# An antibody Fv at the surface of a DUF4258 protein

The target is a DUF4258 domain-containing protein from Chloroflexota, possibly a single domain of it: MPYRVSNHAREEAQRRGIPMELIQQVMASPGQIVAAHRGRNAYQSKVEIDGALYLVRIIVELGDPTSIITVYRTSKIEKYWSSDE

The starting binder is an antibody Fv: VH: QVQLKQSGAELMKPGASVKISCKATGYTFDYYYYEWVKQRPGHGLEWIGEIFPEINIKNYNEKFKGKATLTADTSSNTAYMQLSSLTSEDSAVYYCARDSPGDDYDDYDDRIAFWGQGTSVTVSS VL: DIQLTQSPASLSASVGETVTITCRASGNIDDALAWYQQKQGKSPQLLVYNTDNLEDGVPSRFSGSGSGTQYSLKINSLQPEDFGNYYCQHNAELPLTFGGGTKLELK

Computed backbone of the complex, before any changes:
Amino acid sequence: MPYRVSNHAREEAQRRGIPMELIQQVMASPGQIVAAHRGRNAYQSKVEIDGALYLVRIIVELGDPTSIITVYRTSKIEKYWSSDE
Amino acid sequence: QVQLKQSGAELMKPGASVKISCKATGYTFDYYYYEWVKQRPGHGLEWIGEIFPEINIKNYNEKFKGKATLTADTSSNTAYMQLSSLTSEDSAVYYCARDSPGDDYDDYDDRIAFWGQGTSVTVSS
Amino acid sequence: DIQLTQSPASLSASVGETVTITCRASGNIDDALAWYQQKQGKSPQLLVYNTDNLEDGVPSRFSGSGSGTQYSLKINSLQPEDFGNYYCQHNAELPLTFGGGTKLELK
Repeated sequence: MPYRVSNHAREEAQRRGIPMELIQQVMASPGQIVAAHRGRNAYQSKVEIDGALYLVRIIVELGDPTSIITVYRTSKIEKYWSSDE
Repeated sequence: QVQLKQSGAELMKPGASVKISCKATGYTFDYYYYEWVKQRPGHGLEWIGEIFPEINIKNYNEKFKGKATLTADTSSNTAYMQLSSLTSEDSAVYYCARDSPGDDYDDYDDRIAFWGQGTSVTVSS
Repeated sequence: DIQLTQSPASLSASVGETVTITCRASGNIDDALAWYQQKQGKSPQLLVYNTDNLEDGVPSRFSGSGSGTQYSLKINSLQPEDFGNYYCQHNAELPLTFGGGTKLELK
């Protein structure tokens, strides 16, 4: 799926230490795609960063093309990760 | 210093259109969503919609589709809202506000911290 | 659409008192709740975002709490400048909606 990255998302990725390569990997093969607030979607994967497990969440607005609005990493994995139960 | 300055009060006739401006200073204009809010006495606050100028994303409250049109001009750092086919129901104060994703390092949330001073629109009968 | 019900609609209190304003959502808003203060003739001013994050420059006597569908704004030791209108607002889904407001008046 083609997508573009907003300048806001680029700044947030840099501030949070999330390299563009990781964003590309998650967008190409997300662990999950789930609903996010305000009609957005989150492309998300569990990723080890500096020996700790995080959930990288890429927040997108659906469109043509899909646009990455922001990105962050969170230790609150259970809050956002959907279980297959 | 982040500031949003709105255009001045408007006295309008029924059936006319009005365009309200919201000029941004003190930051990179097109990195943020701009929210528009209507406030009438006795009716509280109503969200009209939002625009993300960099990539021209627009989301409207269904109640305002056909009434409000959101645009932006990145060269002048200004967001606009046009109201069409004015009636007395459109008499209100209209606010623009900047929506930023939250600053929480370990989480995400929207933060609507910066508001314009408001624009009063009065539609005569 | 998610509707927000604020209580009380109006409240009289004295300087130095502690007050609590509540906001109930018609569906789960997952902590995506903000509080605003609005003085007569002025624009809204953000106090709290994401339930309990205090906006920069807002006095620490303001605090937010809640989860799910039930949220509160607490103002400890009211000051003269705290009188005015208070609104909750959610960011959980579109459209964004506001509570009906609470008018806080000096007794």

Binder residues are marked HC (heavy chain) or LC (light chain) and numbered sequentially along each chain. Unmarked residues belong to the target. The structures, and the effects on binding judged from them, are all predictions rather than measurements.

The site is rich in basic residues. At the start, CDR-H1 meets the helix bearing N7, H8 and E11, while CDR-H2 lies across R4, S6, I69 and E61. The acidic CDR-H3 reaches R16, K76 and K79. Loop residue R38 sits among HC carboxylates and CDR-L3.

## The R38 loop and the N-terminal segment

The first trial swaps LC L94, a CDR-L3 residue resting against R38, for tyrosine. LC L94Y underperforms the starting design in silico. The tyrosine still touches R38, but LC N91 loses its hydrogen bond to that arginine and HC Y33 leaves I69. The larger ring may disturb the fit around R38.

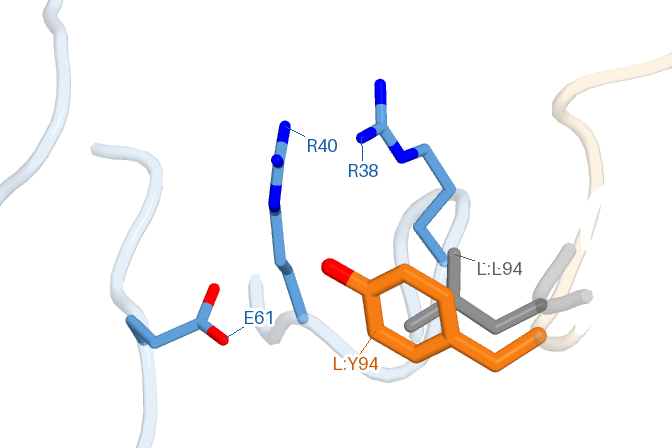
LC L94Y near target R38, R40 and E61, with the old side chain gray, the new one orange and target residues blue. In every panel, a dashed line is a polar contact in that particular model; the text counts only contacts that most of the models share.

Next comes HC I55F in CDR-H2, where isoleucine touches only R4. The swap is predicted to be strongly advantageous, and HC F55 enters the baseline. Phenylalanine keeps R4 and extends over V5, S6 and S67. Its broad, flat ring probably covers strand surface that the shorter, branched side chain cannot reach.

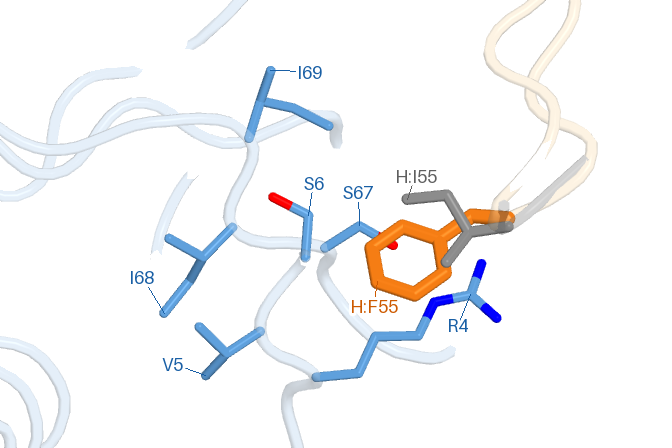
HC I55F with target R4, V5, S6, S67, I68 and I69.

HC D30T alters a CDR-H1 residue that only grazes N7. The model tolerates it, and the baseline stands. Threonine makes no lasting target contact, and LC D30 loses a hydrogen bond to H37. Neither interaction appears to matter much.

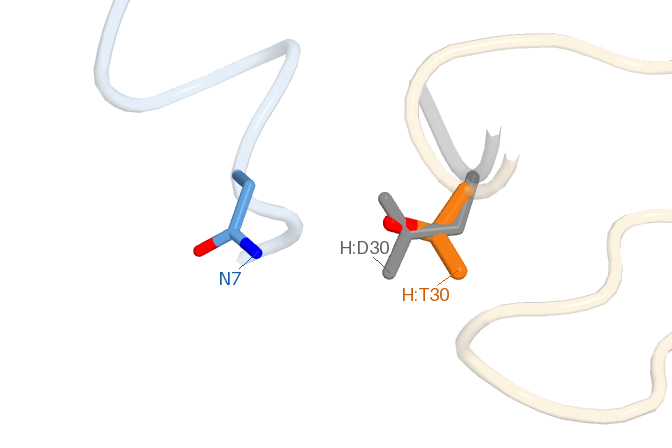
HC D30T beside target N7.

HC F55M replaces the ring lying on R4, V5, S6 and S67. In silico, it underperforms the baseline. Methionine touches the same residues, and its backbone adds a hydrogen bond to R4. Elsewhere, LC A32 meets H37 and HC Y105 stops packing against R16. The contacts do not clearly explain the decline, though a flexible chain may fit less snugly than a rigid ring.

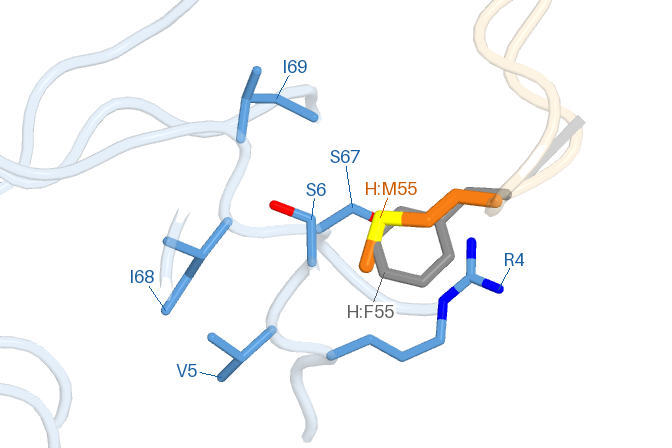
HC F55M with target R4, V5, S6, S67, I68 and I69.

## The strand surface and R16

In CDR-H1, HC Y33T removes a ring that lies against R40, E61 and I69 and hydrogen-bonds to E61. The swap is predicted to be tolerated, without improving on the baseline. Threonine makes only a hydrogen bond to R40. Nearby, the light chain loses hydrogen bonds to H37 and R38, while HC D110, LC A32 and LC N91 gain contacts with H37. This rearrangement may offset the missing ring.

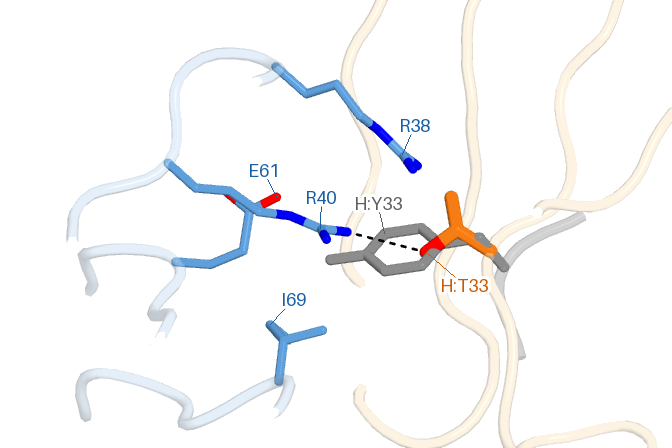
HC Y33T near target R38, R40, E61 and I69.

HC D104E lengthens a CDR-H3 residue whose backbone hydrogen-bonds to R16. The computed result is essentially unchanged, so aspartate stays. Glutamate keeps the same bond, as is reasonable for an interaction made by the main chain.

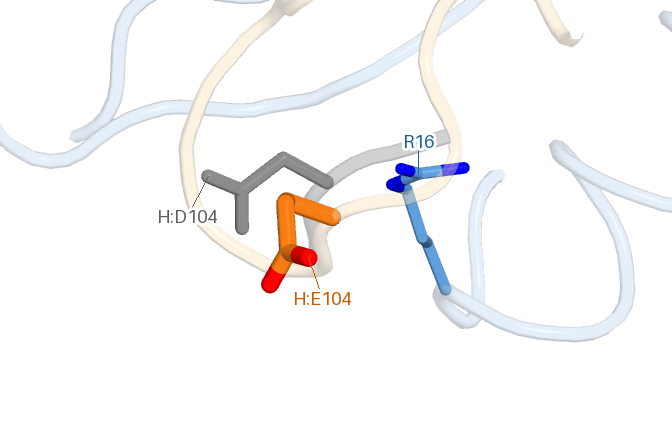
HC D104E beside target R16.

The next trial, HC N59K, puts a positive charge in CDR-H2 where asparagine hydrogen-bonds to E61. It is tolerated in silico but is not carried forward. Lysine forms a salt bridge with E61 and a hydrogen bond to the R38 backbone, and HC D99 gains a salt bridge with R40. However, the lysine also comes close to R40, so repulsion may cancel the attraction.

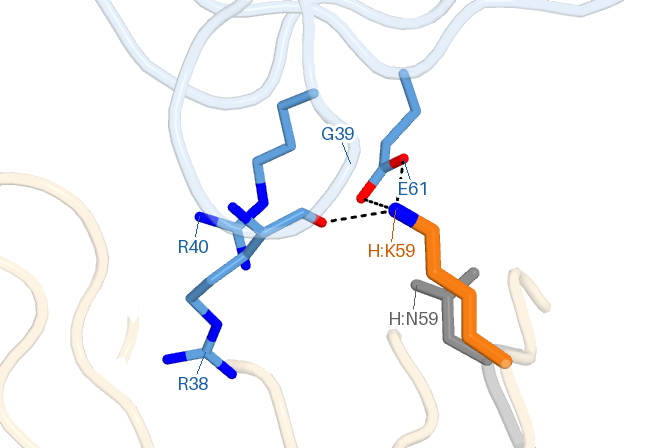
HC N59K near target R38, G39, R40 and E61.

HC F55Q sets a polar amide in place of the ring covering R4, V5, S6 and S67. The prediction is that this is severely damaging. Glutamine touches R4 and hydrogen-bonds to S67 but gives up V5 and S6. Distant contacts shift too, with HC D104 trading R16 for K76. Taken with isoleucine and methionine, this suggests that the patch rewards broad nonpolar coverage, for which a hydrogen bond is a poor substitute.

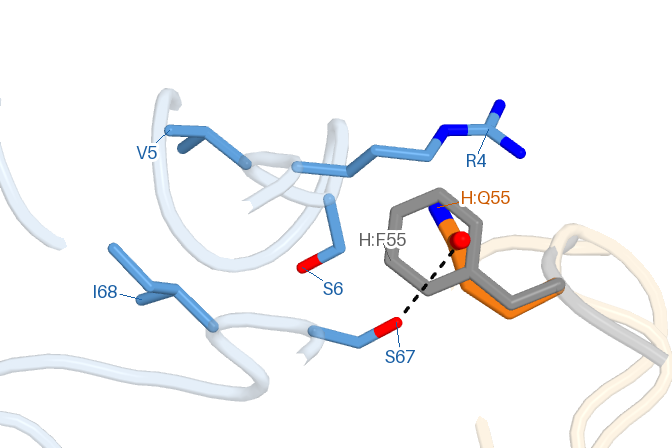
HC F55Q with target R4, V5, S6, S67 and I68.

## H37 and the edges of the site

HC D110E extends a CDR-H3 aspartate that lies against R38 and forms salt bridges with R38 and R40. It outperforms the baseline in silico, and HC E110 is carried forward alongside HC F55. Glutamate gives up both salt bridges, stays against R38, and now touches and hydrogen-bonds to H37. HC E50 picks up a salt bridge with R40, while LC D30 loses its bond to H37. The extra methylene probably lets the side chain reach the histidine while other carboxylates satisfy the arginines.

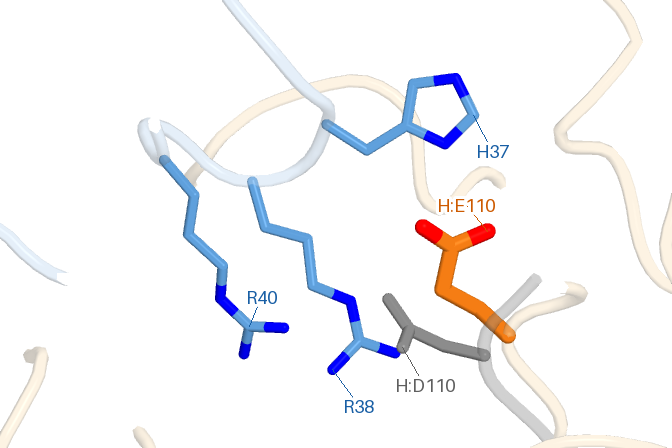
HC D110E near target H37, R38 and R40.

HC N59E introduces an acid at the asparagine that hydrogen-bonds to E61. The swap is predicted to be tolerated, leaving the baseline as it is. The bond disappears and like charges now sit close together. Since neither lysine nor glutamate shifts the result, this position probably contributes little.

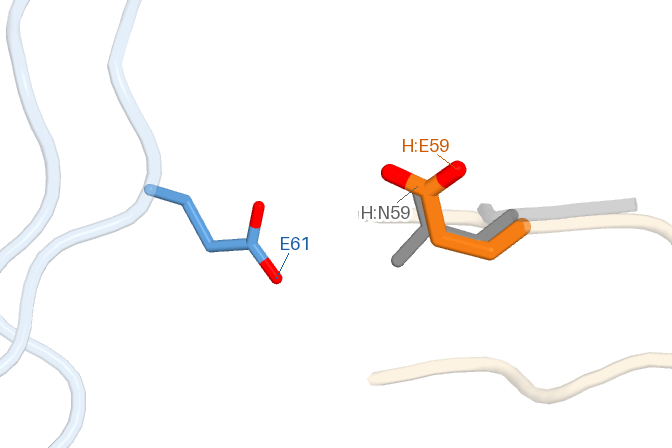
HC N59E beside target E61.

In CDR-H1, HC Y32H changes a tyrosine that just brushes H8. The model registers no real difference, and tyrosine remains. Histidine has no stable contact with the target, consistent with a position outside the working interface.

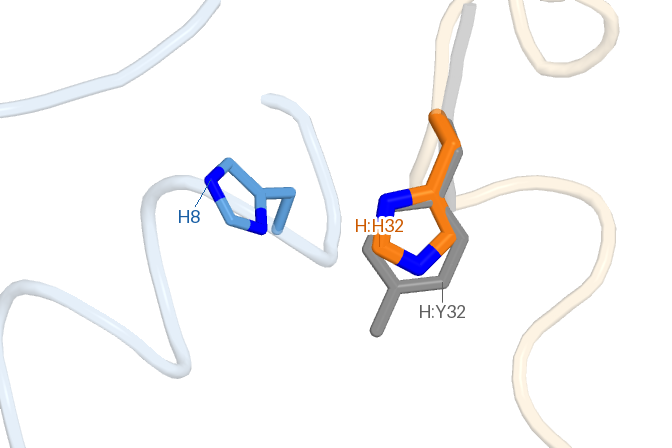
HC Y32H beside target H8.

HC D104E returns, now in the baseline containing HC E110, where the aspartate still bonds to R16 through its backbone. Again it is tolerated in silico and not retained. The backbone bond persists, suggesting that the length of this acid matters little in either setting.

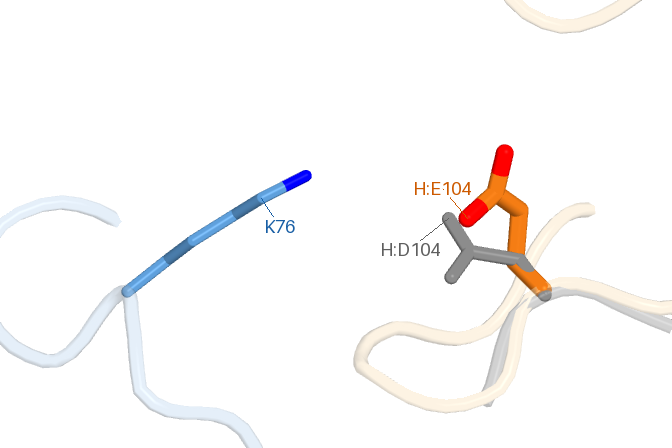
HC D104E with target K76.

HC E110F exchanges the glutamate that touches H37 and R38, and hydrogen-bonds to H37, for an aromatic ring. The two designs come out about level in silico, and glutamate is kept. Phenylalanine loses the hydrogen bond but lies against both residues. Reaching H37, which the starting aspartate does not do, thus seems more important than charge.

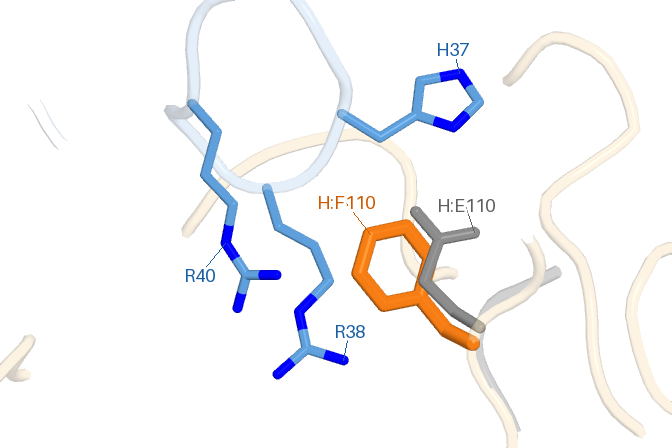
HC E110F near target H37, R38 and R40.

## CDR-H1 against the helix and strands

HC Y31K replaces a tyrosine that rests on N7, H8 and E11 and, in the current baseline, hydrogen-bonds to E11. This design underperforms by a wide margin in silico. Lysine keeps N7 and forms a salt bridge with E11 but loses H8, while the light chain adds contacts with H37 and R38. An exposed ion pair probably cannot replace a ring spread across the helix face.

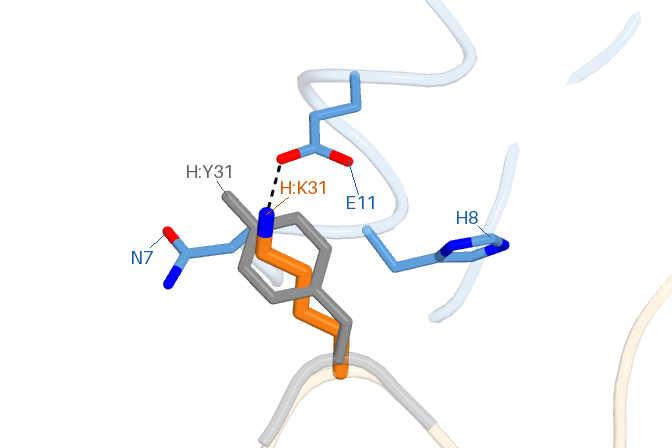
HC Y31K with target N7, H8 and E11.

HC Y33F removes the hydroxyl from the tyrosine that touches R40, E61 and I69 and hydrogen-bonds to E61. The loss is predicted to be tolerated, and the baseline is unchanged. Phenylalanine stays on R40 and I69 but leaves E61, and HC E50 no longer sits close to that like charge. As with threonine, the hydrogen bond to E61 looks dispensable.

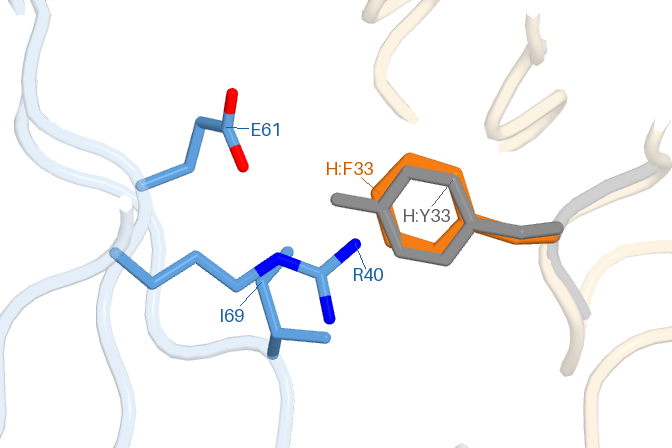
HC Y33F near target R40, E61 and I69.

## The whole interface

The best design carries HC I55F and HC D110E. It far outperforms the start in silico, and its interface is modelled with confidence.

Its sequence is: VH: QVQLKQSGAELMKPGASVKISCKATGYTFDYYYYEWVKQRPGHGLEWIGEIFPEFNIKNYNEKFKGKATLTADTSSNTAYMQLSSLTSEDSAVYYCARDSPGDDYDDYDERIAFWGQGTSVTVSS VL: DIQLTQSPASLSASVGETVTITCRASGNIDDALAWYQQKQGKSPQLLVYNTDNLEDGVPSRFSGSGSGTQYSLKINSLQPEDFGNYYCQHNAELPLTFGGGTKLELK

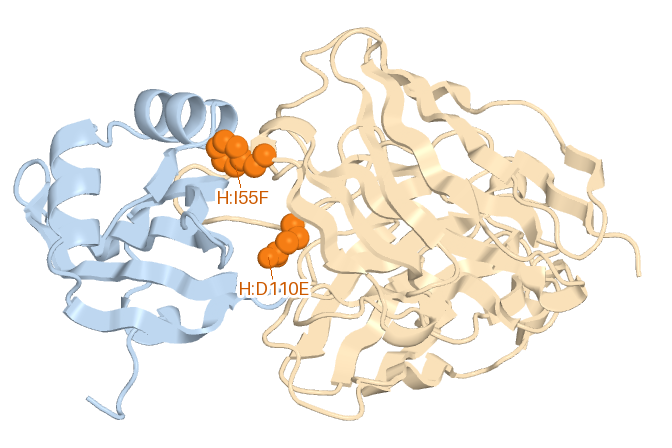
The final complex, with the target pale blue, the binder pale orange and side chains that differ from the start as orange spheres.

The predictions favor aromatic rings at two places: phenylalanine at HC 55, covering R4, V5, S6 and S67, and tyrosine at HC 31, across N7, H8 and E11. At HC 110 they favor a side chain that reaches H37 while staying against R38, with glutamate and phenylalanine serving about equally. Leucine is preferred to tyrosine at LC 94.

The final model also pairs HC E35, E50 and D99 with R38, and HC D107 with K76 and K79. These acids suit the basic surface, although their individual contributions are untested. HC 30, 32, 33, 59 and 104 accept the swaps tried.

The main thing the predictions discourage is trading broad ring contact at HC 31 or HC 55 for a flexible side chain, even one that adds a hydrogen bond or salt bridge.